# Designing a minibinder for methylglyoxal synthase

The target is bacterial methylglyoxal synthase.

Target sequence: MKIAIIAHDGTKDRLRGFIQSKLDVISNHTIVCTKSTSKIVKEFDLDVTAVESGPLGGDAQIAAQIVSNEIEAVLFLRDPLGKHPHEPDINMLLRLCDVYQVPLATNFKTAEILLNHFKSL

Starting binder sequence: MEFTKEQLEDIYDATWDNFYELFNALVDLRDLLYENNDPDYEEFDKRLKEMVRKYIPILLFLIDLIAEASQ

The predicted pose of the binder on its target:
Amino acid sequence: MKIAIIAHDGTKDRLRGFIQSKLDVISNHTIVCTKSTSKIVKEFDLDVTAVESGPLGGDAQIAAQIVSNEIEAVLFLRDPLGKHPHEPDINMLLRLCDVYQVPLATNFKTAEILLNHFKSL
Amino acid sequence: MEFTKEQLEDIYDATWDNFYELFNALVDLRDLLYENNDPDYEEFDKRLKEMVRKYIPILLFLIDLIAEASQ
């Protein structure tokens, strides 16, 4: 089972720190992420499958895996100050995760709680 | 005749937006059926998921065309 990680550009330094702090859990999973996010994730020698960047169709590639029951959690890590009013990608992933009952974290604190749960399994 | 990368990206964006609008409208209706204890909820949810399964390959096809145009 895979964990999908999508991080906006403004969150990438926080993502590095987050991965470092949760490496013991994250290293047990295959990571699916966009190409831009994969540059950060690959710094940690993790098992990574990269999809296109979000604007180039990465969101649809992750959506395909959600509807095929390949994703056990999605971490969509946004910069709340840089968000466009029309960012349909998060809203689509939110609705897909709701319809397919896939855990979704939209901030680092929720992602921490979710990964702590996986650690306890 | 070849489509430019920008033309393909515009088509992809439009196709994604149409899928997004359709999906959200159908989920809103599904949720209304659930809230009203409507017996049609389960069949509607099934058909909604069938629509999603059929639409996503279209998006993936466009992504492949964009990748080809990007060299």
């Amino acid at each position: 089972m895979k964990i999908a990680i999508i991080a906006h550009d403004g969150t990438k330094d926080r993502l590095r720190g987050f991965i470092q702090s949760k490496l013991d859990v994250i290293s047990n999973h295959t990571i699916v992420c966009t190409k831009s996010t994969s540059k950060i994730v690959k710094e940690f020698d993790l098992d990574v499958t990269a999809v296109e960047s979000g604007p180039l169709g990465g969101d649809a590639q992750i959506a395909a895996q959600i509807v095929s029951n390949e994703i056990e959690a999605v971490l969509f890590l946004r910069d709340p100050l840089g968000k466009h009013p029309h960012e349909p990608d998060i809203n689509m992933l939110l609705r897909l995760c709701d319809v397919y009952q896939v855990p979704l974290a939209t901030n680092f604190k929720t992602a921490e709680i979710l990964l702590n749960h996986f650690k306890s399994l | 005749m070849e489509f430019t990368k920008e033309q393909l990206e515009d088509i992809y964006d439009a196709t994604w937006d149409n899928f997004y609008e359709l999906f959200n409208a159908l989920v809103d209706l599904r949720d209304l059926l659930y809230e009203n204890n409507d017996p049609d909820y389960e069949e509607f949810d099934k058909r909604l998921k069938e629509m999603v399964r059929k639409y996503i390959p279209i998006l993936l096809f466009l992504i492949d065309l964009i990748a080809e145009a990007s060299q």

All structures here are predictions, and every binding outcome is computed from them rather than measured.

1. What does D31->E + I63->V do to the starting binder? Prediction: The design ranks better and becomes the current lead. The smaller V63 keeps the contact with target G57 and adds target Q61, which may reflect an easier fit. D31 only grazes target R95, and E31 finds no steady partner. Neither mutation can be credited alone.

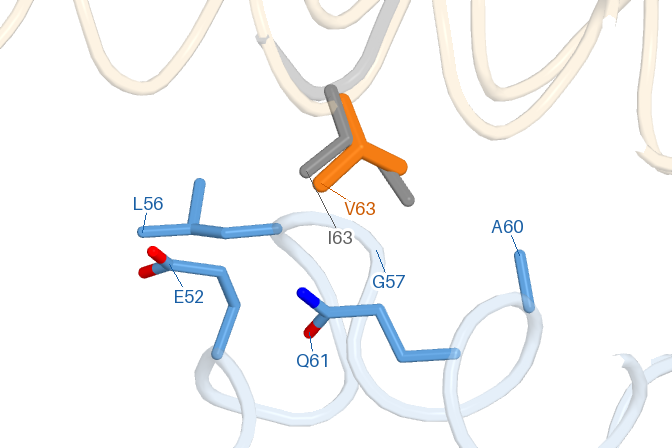
Binder I63->V near target G57, A60 and Q61, with the old side chain gray, the new one orange and target residues blue. In every panel, a dashed line is a polar contact in that particular model; the text follows the consensus of the predictions, so the two can differ.

2. How does L22->D + E31->D + V52->T + A67->K compare with the current lead? Prediction: It ranks worse. Binder position 52 trades packing against target V67 for a hydrogen bond to target Y100, and K67 just brushes target E52. Positions 22 and 31 make no lasting target contact, though a charge replacing hydrophobic L22 might unsettle the binder's fold.

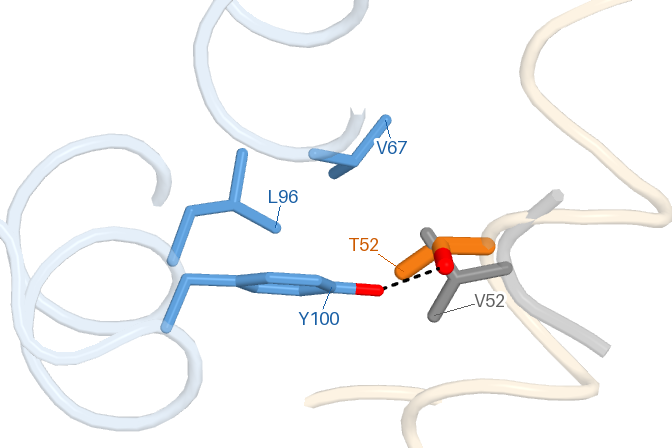
Binder V52->T beside target V67, L96 and Y100.

3. What follows from K49->M + V52->A? Prediction: Modelled binding is far weaker. M49 keeps the packing against target Y100, adding a backbone hydrogen bond there and contact with target V99. A52 barely reaches target V67, where valine rests. Losing that bulk or the lysine's charge may matter, but the contacts do not explain so large a drop.

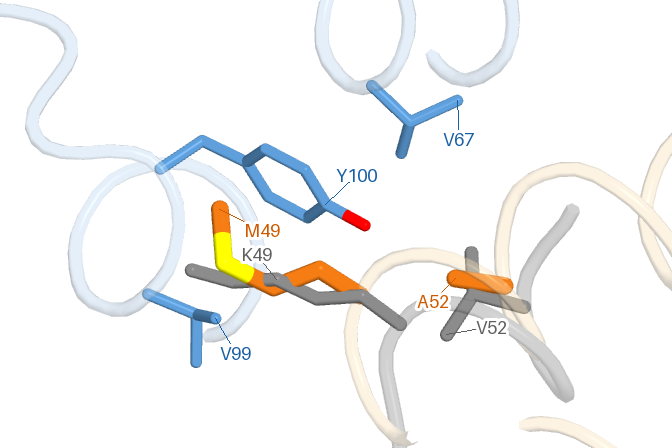
Binder K49->M + V52->A with target V67, V99 and Y100.

4. How does N24->S + V27->A + R30->W + L48->I fare? Prediction: It ranks far worse, and no reliable complex emerges. In the current lead, N24 hydrogen-bonds to target R95, while V27 and R30 lie against target V99. Shortening residues 24 and 27 plausibly removes support from this patch.

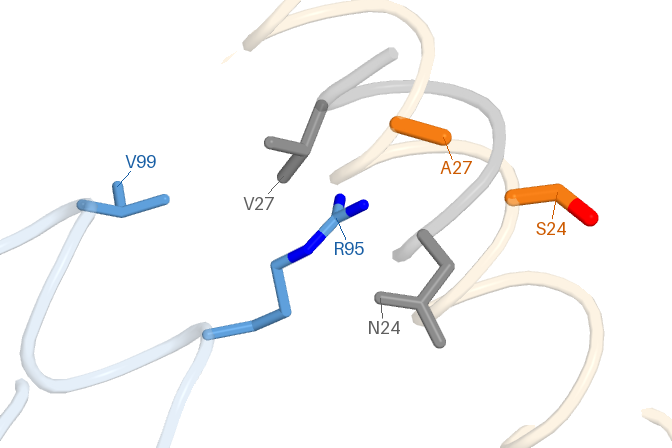
Binder V27->A + N24->S, overlaid on the earlier design's pose, near target R95 and V99.

5. What is the effect of D17->F + F23->T + R30->Y + V52->F? Prediction: Computed affinity decreases. The F23 ring spans target M92, R95, L96 and V99, whereas threonine reaches only target M92 and R95. Y30 loses the arginine's contact with target V99. F52 covers target L96, V99 and Y100 in place of target V67, apparently without making up the loss.

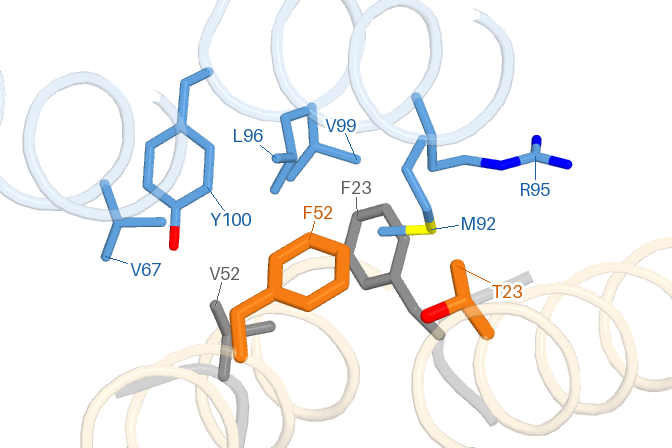
Binder F23->T + V52->F among target V67, M92, R95, L96, V99 and Y100.

6. Where does N18->E + L26->G + F44->H + V52->T rank? Prediction: It ranks better, making it the current lead. Only position 52 holds a steady target contact, shifting from target V67 to Y100. Elsewhere, salt bridges form from binder R30 to target D98 and from binder E31 to target R95. The mutations may help indirectly, by changing how the helices settle.

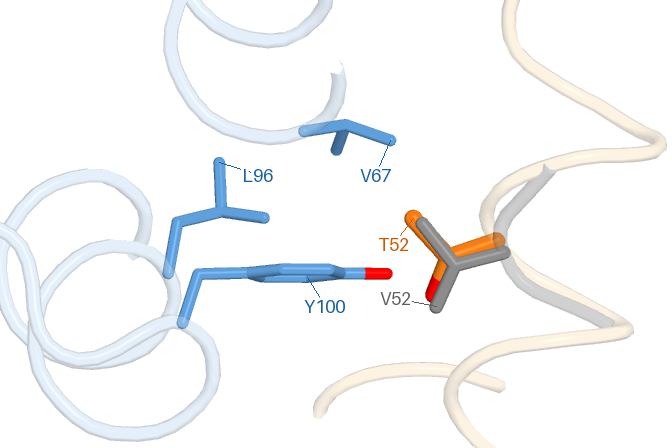
Binder V52->T next to target V67, L96 and Y100.

7. What happens with F23->L + T52->W? Prediction: Expected binding is much weaker. Leucine is hydrophobic, but it misses target M92, which the phenylalanine ring touches. Bulky W52 meets target V99 instead of Y100, and binder F19 also leaves target M92. Poorer coverage of that methionine is a possible cause.

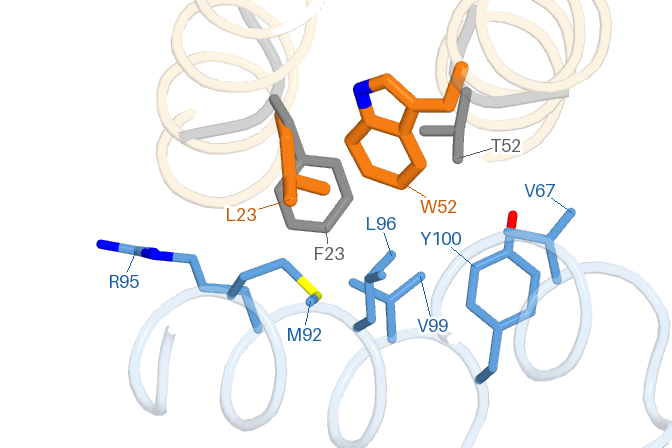
Binder F23->L + T52->W with target M92, R95, L96, V99 and Y100.

8. How does F23->S + D45->T + L48->F + L59->M perform? Prediction: The design ranks far worse. S23 hydrogen-bonds to target R95 but gives up the ring's packing. F48 spreads over target M92, R95, L96, V99 and Y100, yet binder D28 and R30 lose their salt bridges. Contacts at positions 45 and 59 stay the same. A ring supplied from the second helix seems not to replace F23 here.

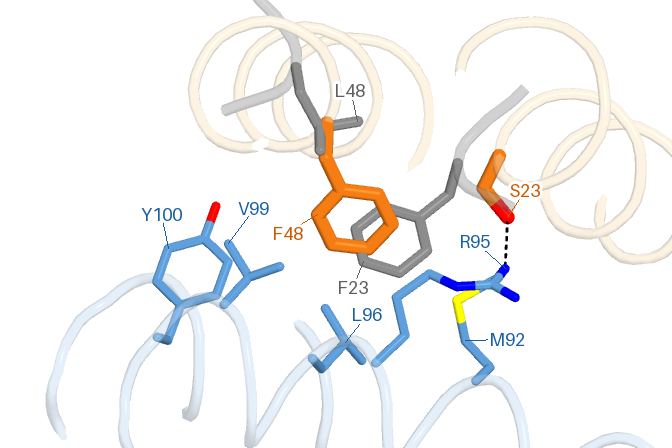
Binder L48->F + F23->S among target M92, R95, L96, V99 and Y100.

9. What comes of R30->W + P57->A + F61->E + V63->I? Prediction: Modelled affinity is about the same, and the current lead stays. W30 keeps the contact with target V99 but cannot form a salt bridge with target D98, suggesting that this bridge is dispensable or compensated. I63 touches the same residues as valine, and positions 57 and 61 do not engage the target.

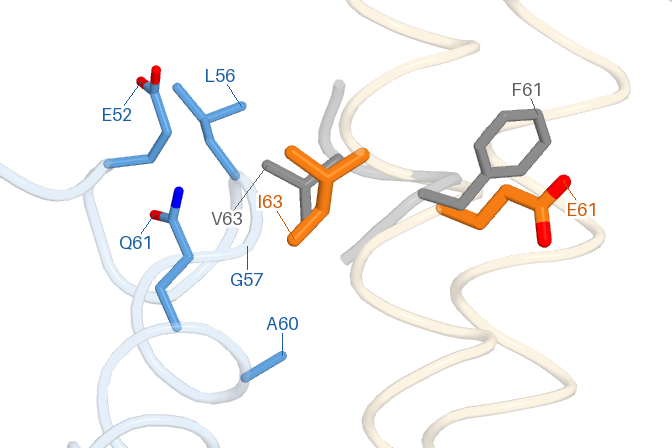
Binder V63->I + F61->E, shown with target G57, A60 and Q61.

10. What does E9->Q + K54->E + L60->V + A67->K bring? Prediction: Computed affinity increases, and this design takes over as the current lead. Long, positive K67 forms a salt bridge with target E52, a plausible contributor that alanine cannot offer. V60 retains target A60 and Q61 but lets go of target A64. Q9 skims target P55, and E54 has no steady partner. Binder K49, T52 and R53 also gain hydrogen bonds to target Y100.

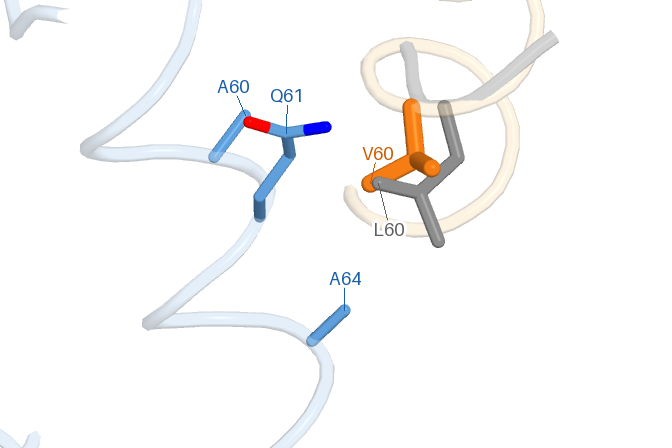
Binder L60->V beside target A60, Q61 and A64.

11. How does Y12->T + Y20->W + F23->E + N24->D turn out? Prediction: It ranks far worse, with no dependable placement on the target. The current lead uses Y12 against target G57 and the Y20 hydrogen bond to target D89, while N24 bonds to target R95. All are put at risk, and E23 would probably bury a charge beside hydrophobic target M92 and L96.

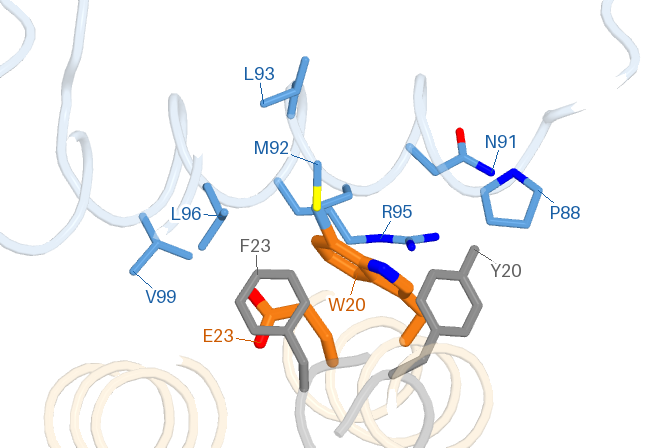
Binder Y20->W + F23->E with target N91, M92, R95 and L96.

12. What results from Y12->A + F23->W + N24->L + E31->R? Prediction: Expected affinity decreases sharply, and the binding geometry is uncertain. Leucine lacks the amide that suits N24 to target R95, and R31 would bring a like charge toward that same arginine. Tryptophan may also crowd the space that F23 fills.

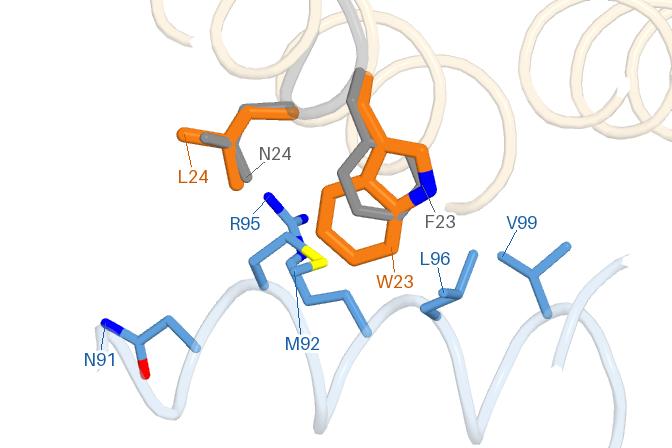
Binder F23->W + N24->L, overlaid on the earlier design's pose, near target M92, R95 and L96.

13. How does R30->N + K49->E affect the design? Prediction: Modelled binding is far weaker. The shorter N30 loses target D98 and V99. E49 only grazes target Y100, whereas lysine lies along target V99 and Y100. The hydrogen bonds from binder positions 49, 52 and 53 to that tyrosine disappear, so a loosened hold on it may explain the decline.

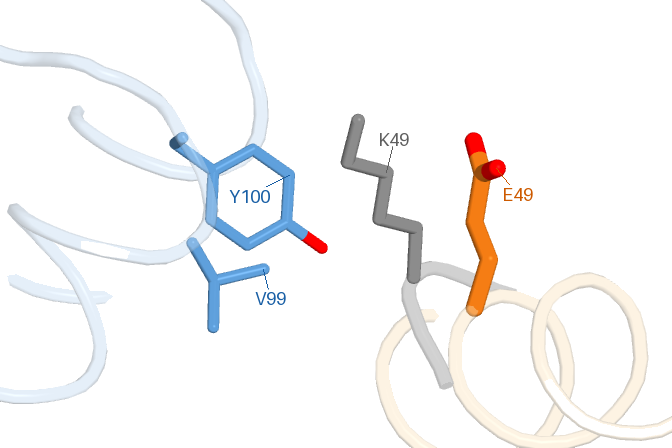
Binder K49->E near target V99 and Y100.

14. What is the outcome of Y20->K + K67->E? Prediction: It ranks worse. K20 turns the hydrogen bond to target D89 into a salt bridge and still touches target M92. E67, however, puts a negative charge beside target E52, probably replacing attraction with repulsion. Binder T52 and R53 also lose their hydrogen bonds to target Y100.

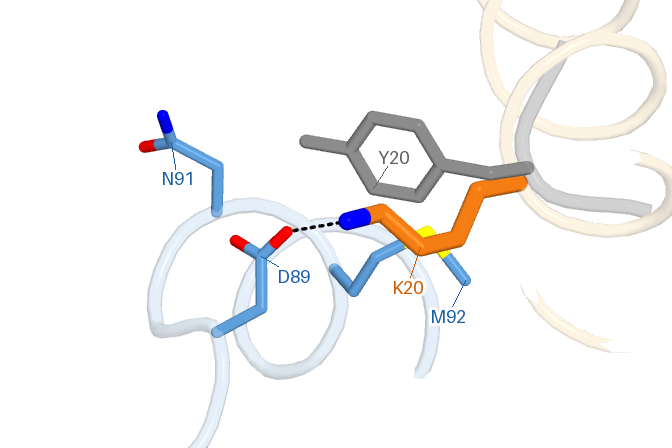
Binder Y20->K with target D89, N91 and M92.

15. Where does F23->Y + R30->E + E31->K + K49->E place? Prediction: It ranks far worse, and the complex cannot be modelled with confidence. Judging from the current lead, E30 would face negative target D98 and K31 positive target R95. The Y23 hydroxyl may also suit its largely nonpolar surroundings poorly, while E49 may disturb the contact with target Y100.

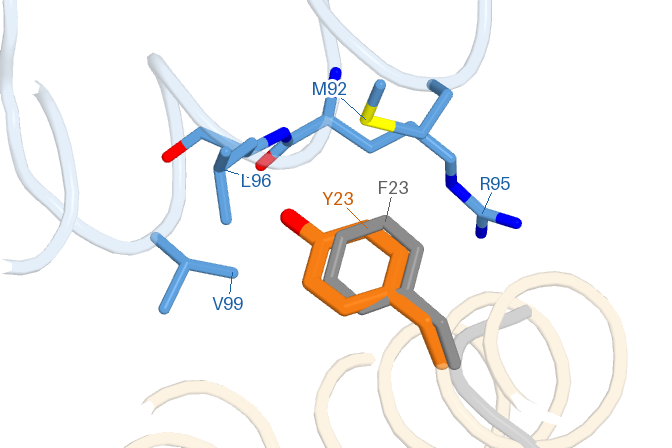
Binder F23->Y, overlaid on the earlier design's pose, among target M92, R95, L96 and V99.

16. What does E31->D + H44->E + V60->L + V63->I do? Prediction: Computed binding is weaker. D31 keeps the charge but loses the salt bridge to target R95, presumably because it is too short. L60 exchanges target A60 for A64, I63 adds target Q61, and E44 stays out of contact. Hydrogen bonds from binder K49 and T52 to target Y100 vanish too, so the cause may be shared.

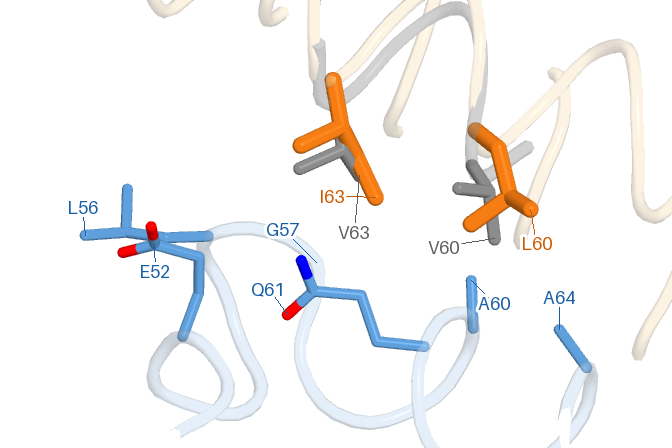
Binder V63->I + V60->L beside target G57, A60, Q61 and A64.

17. How does F23->Y + R30->K + L48->P + K49->M compare? Prediction: Expected affinity decreases greatly, leaving no trustworthy bound structure. Binder R30, L48 and K49 all touch target V99 in the current lead. Proline is likely to distort the second helix at this patch, though its effect cannot be separated from the other mutations.

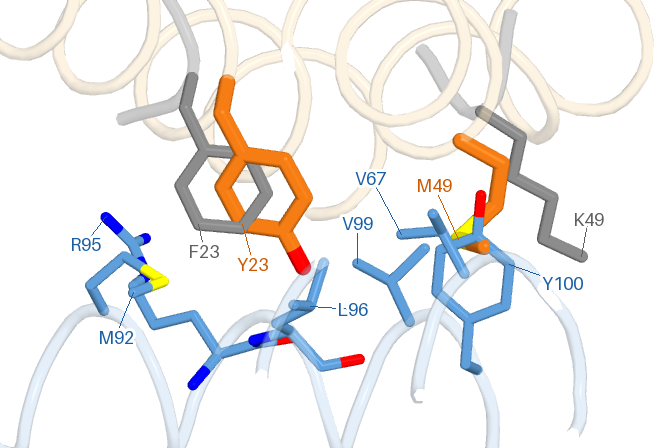
Binder F23->Y + K49->M, overlaid on the earlier design's pose, with target M92, R95, L96, V99 and Y100.

The best overall is design 10, which carries forward the mutations of designs 1 and 6. It ranks far better than the starting binder, and its interface is confidently predicted.

Final binder sequence: MEFTKEQLQDIYDATWDEFYELFNAGVDLRELLYENNDPDYEEHDKRLKEMTREYIPILVFLVDLIKEASQ

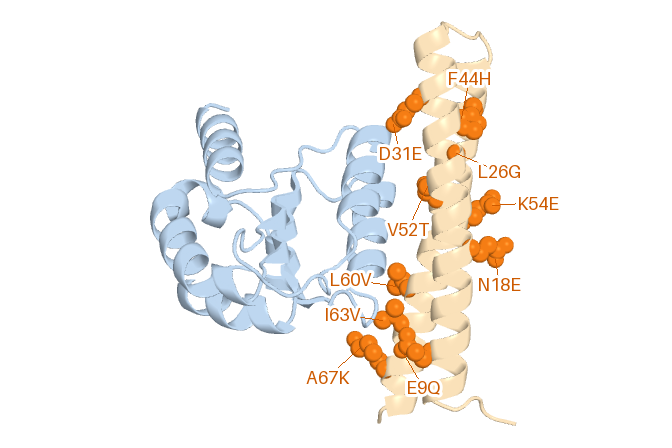
The final complex, with the target pale blue, the binder pale orange and side chains that differ from the start as orange spheres.

On the binder's first helix, the predictions favor aromatic cover for target M92 and L96, notably phenylalanine at position 23. Every design replacing F23 ranks worse, although each has other mutations too. Binder W16, F19 and Y20 also contact target M92, but W16 and F19 are never varied. Around target R95, the favored set is hydrogen-bonding N24, nonpolar V27 and acidic D28 and E31. Binder R30 pairs with target D98 but appears more replaceable.

On the second helix, the predictions favor K49, T52 and R53 for packing and hydrogen bonds around target Y100, compact valines at 60 and 63 against target G57, A60 and Q61, and a positive side chain at 67 opposite target E52. Bearing in mind that these mutations are tested in groups, the changes to avoid are replacing F23 or K49, putting proline at binder position 48, and setting like charges against target E52 or R95.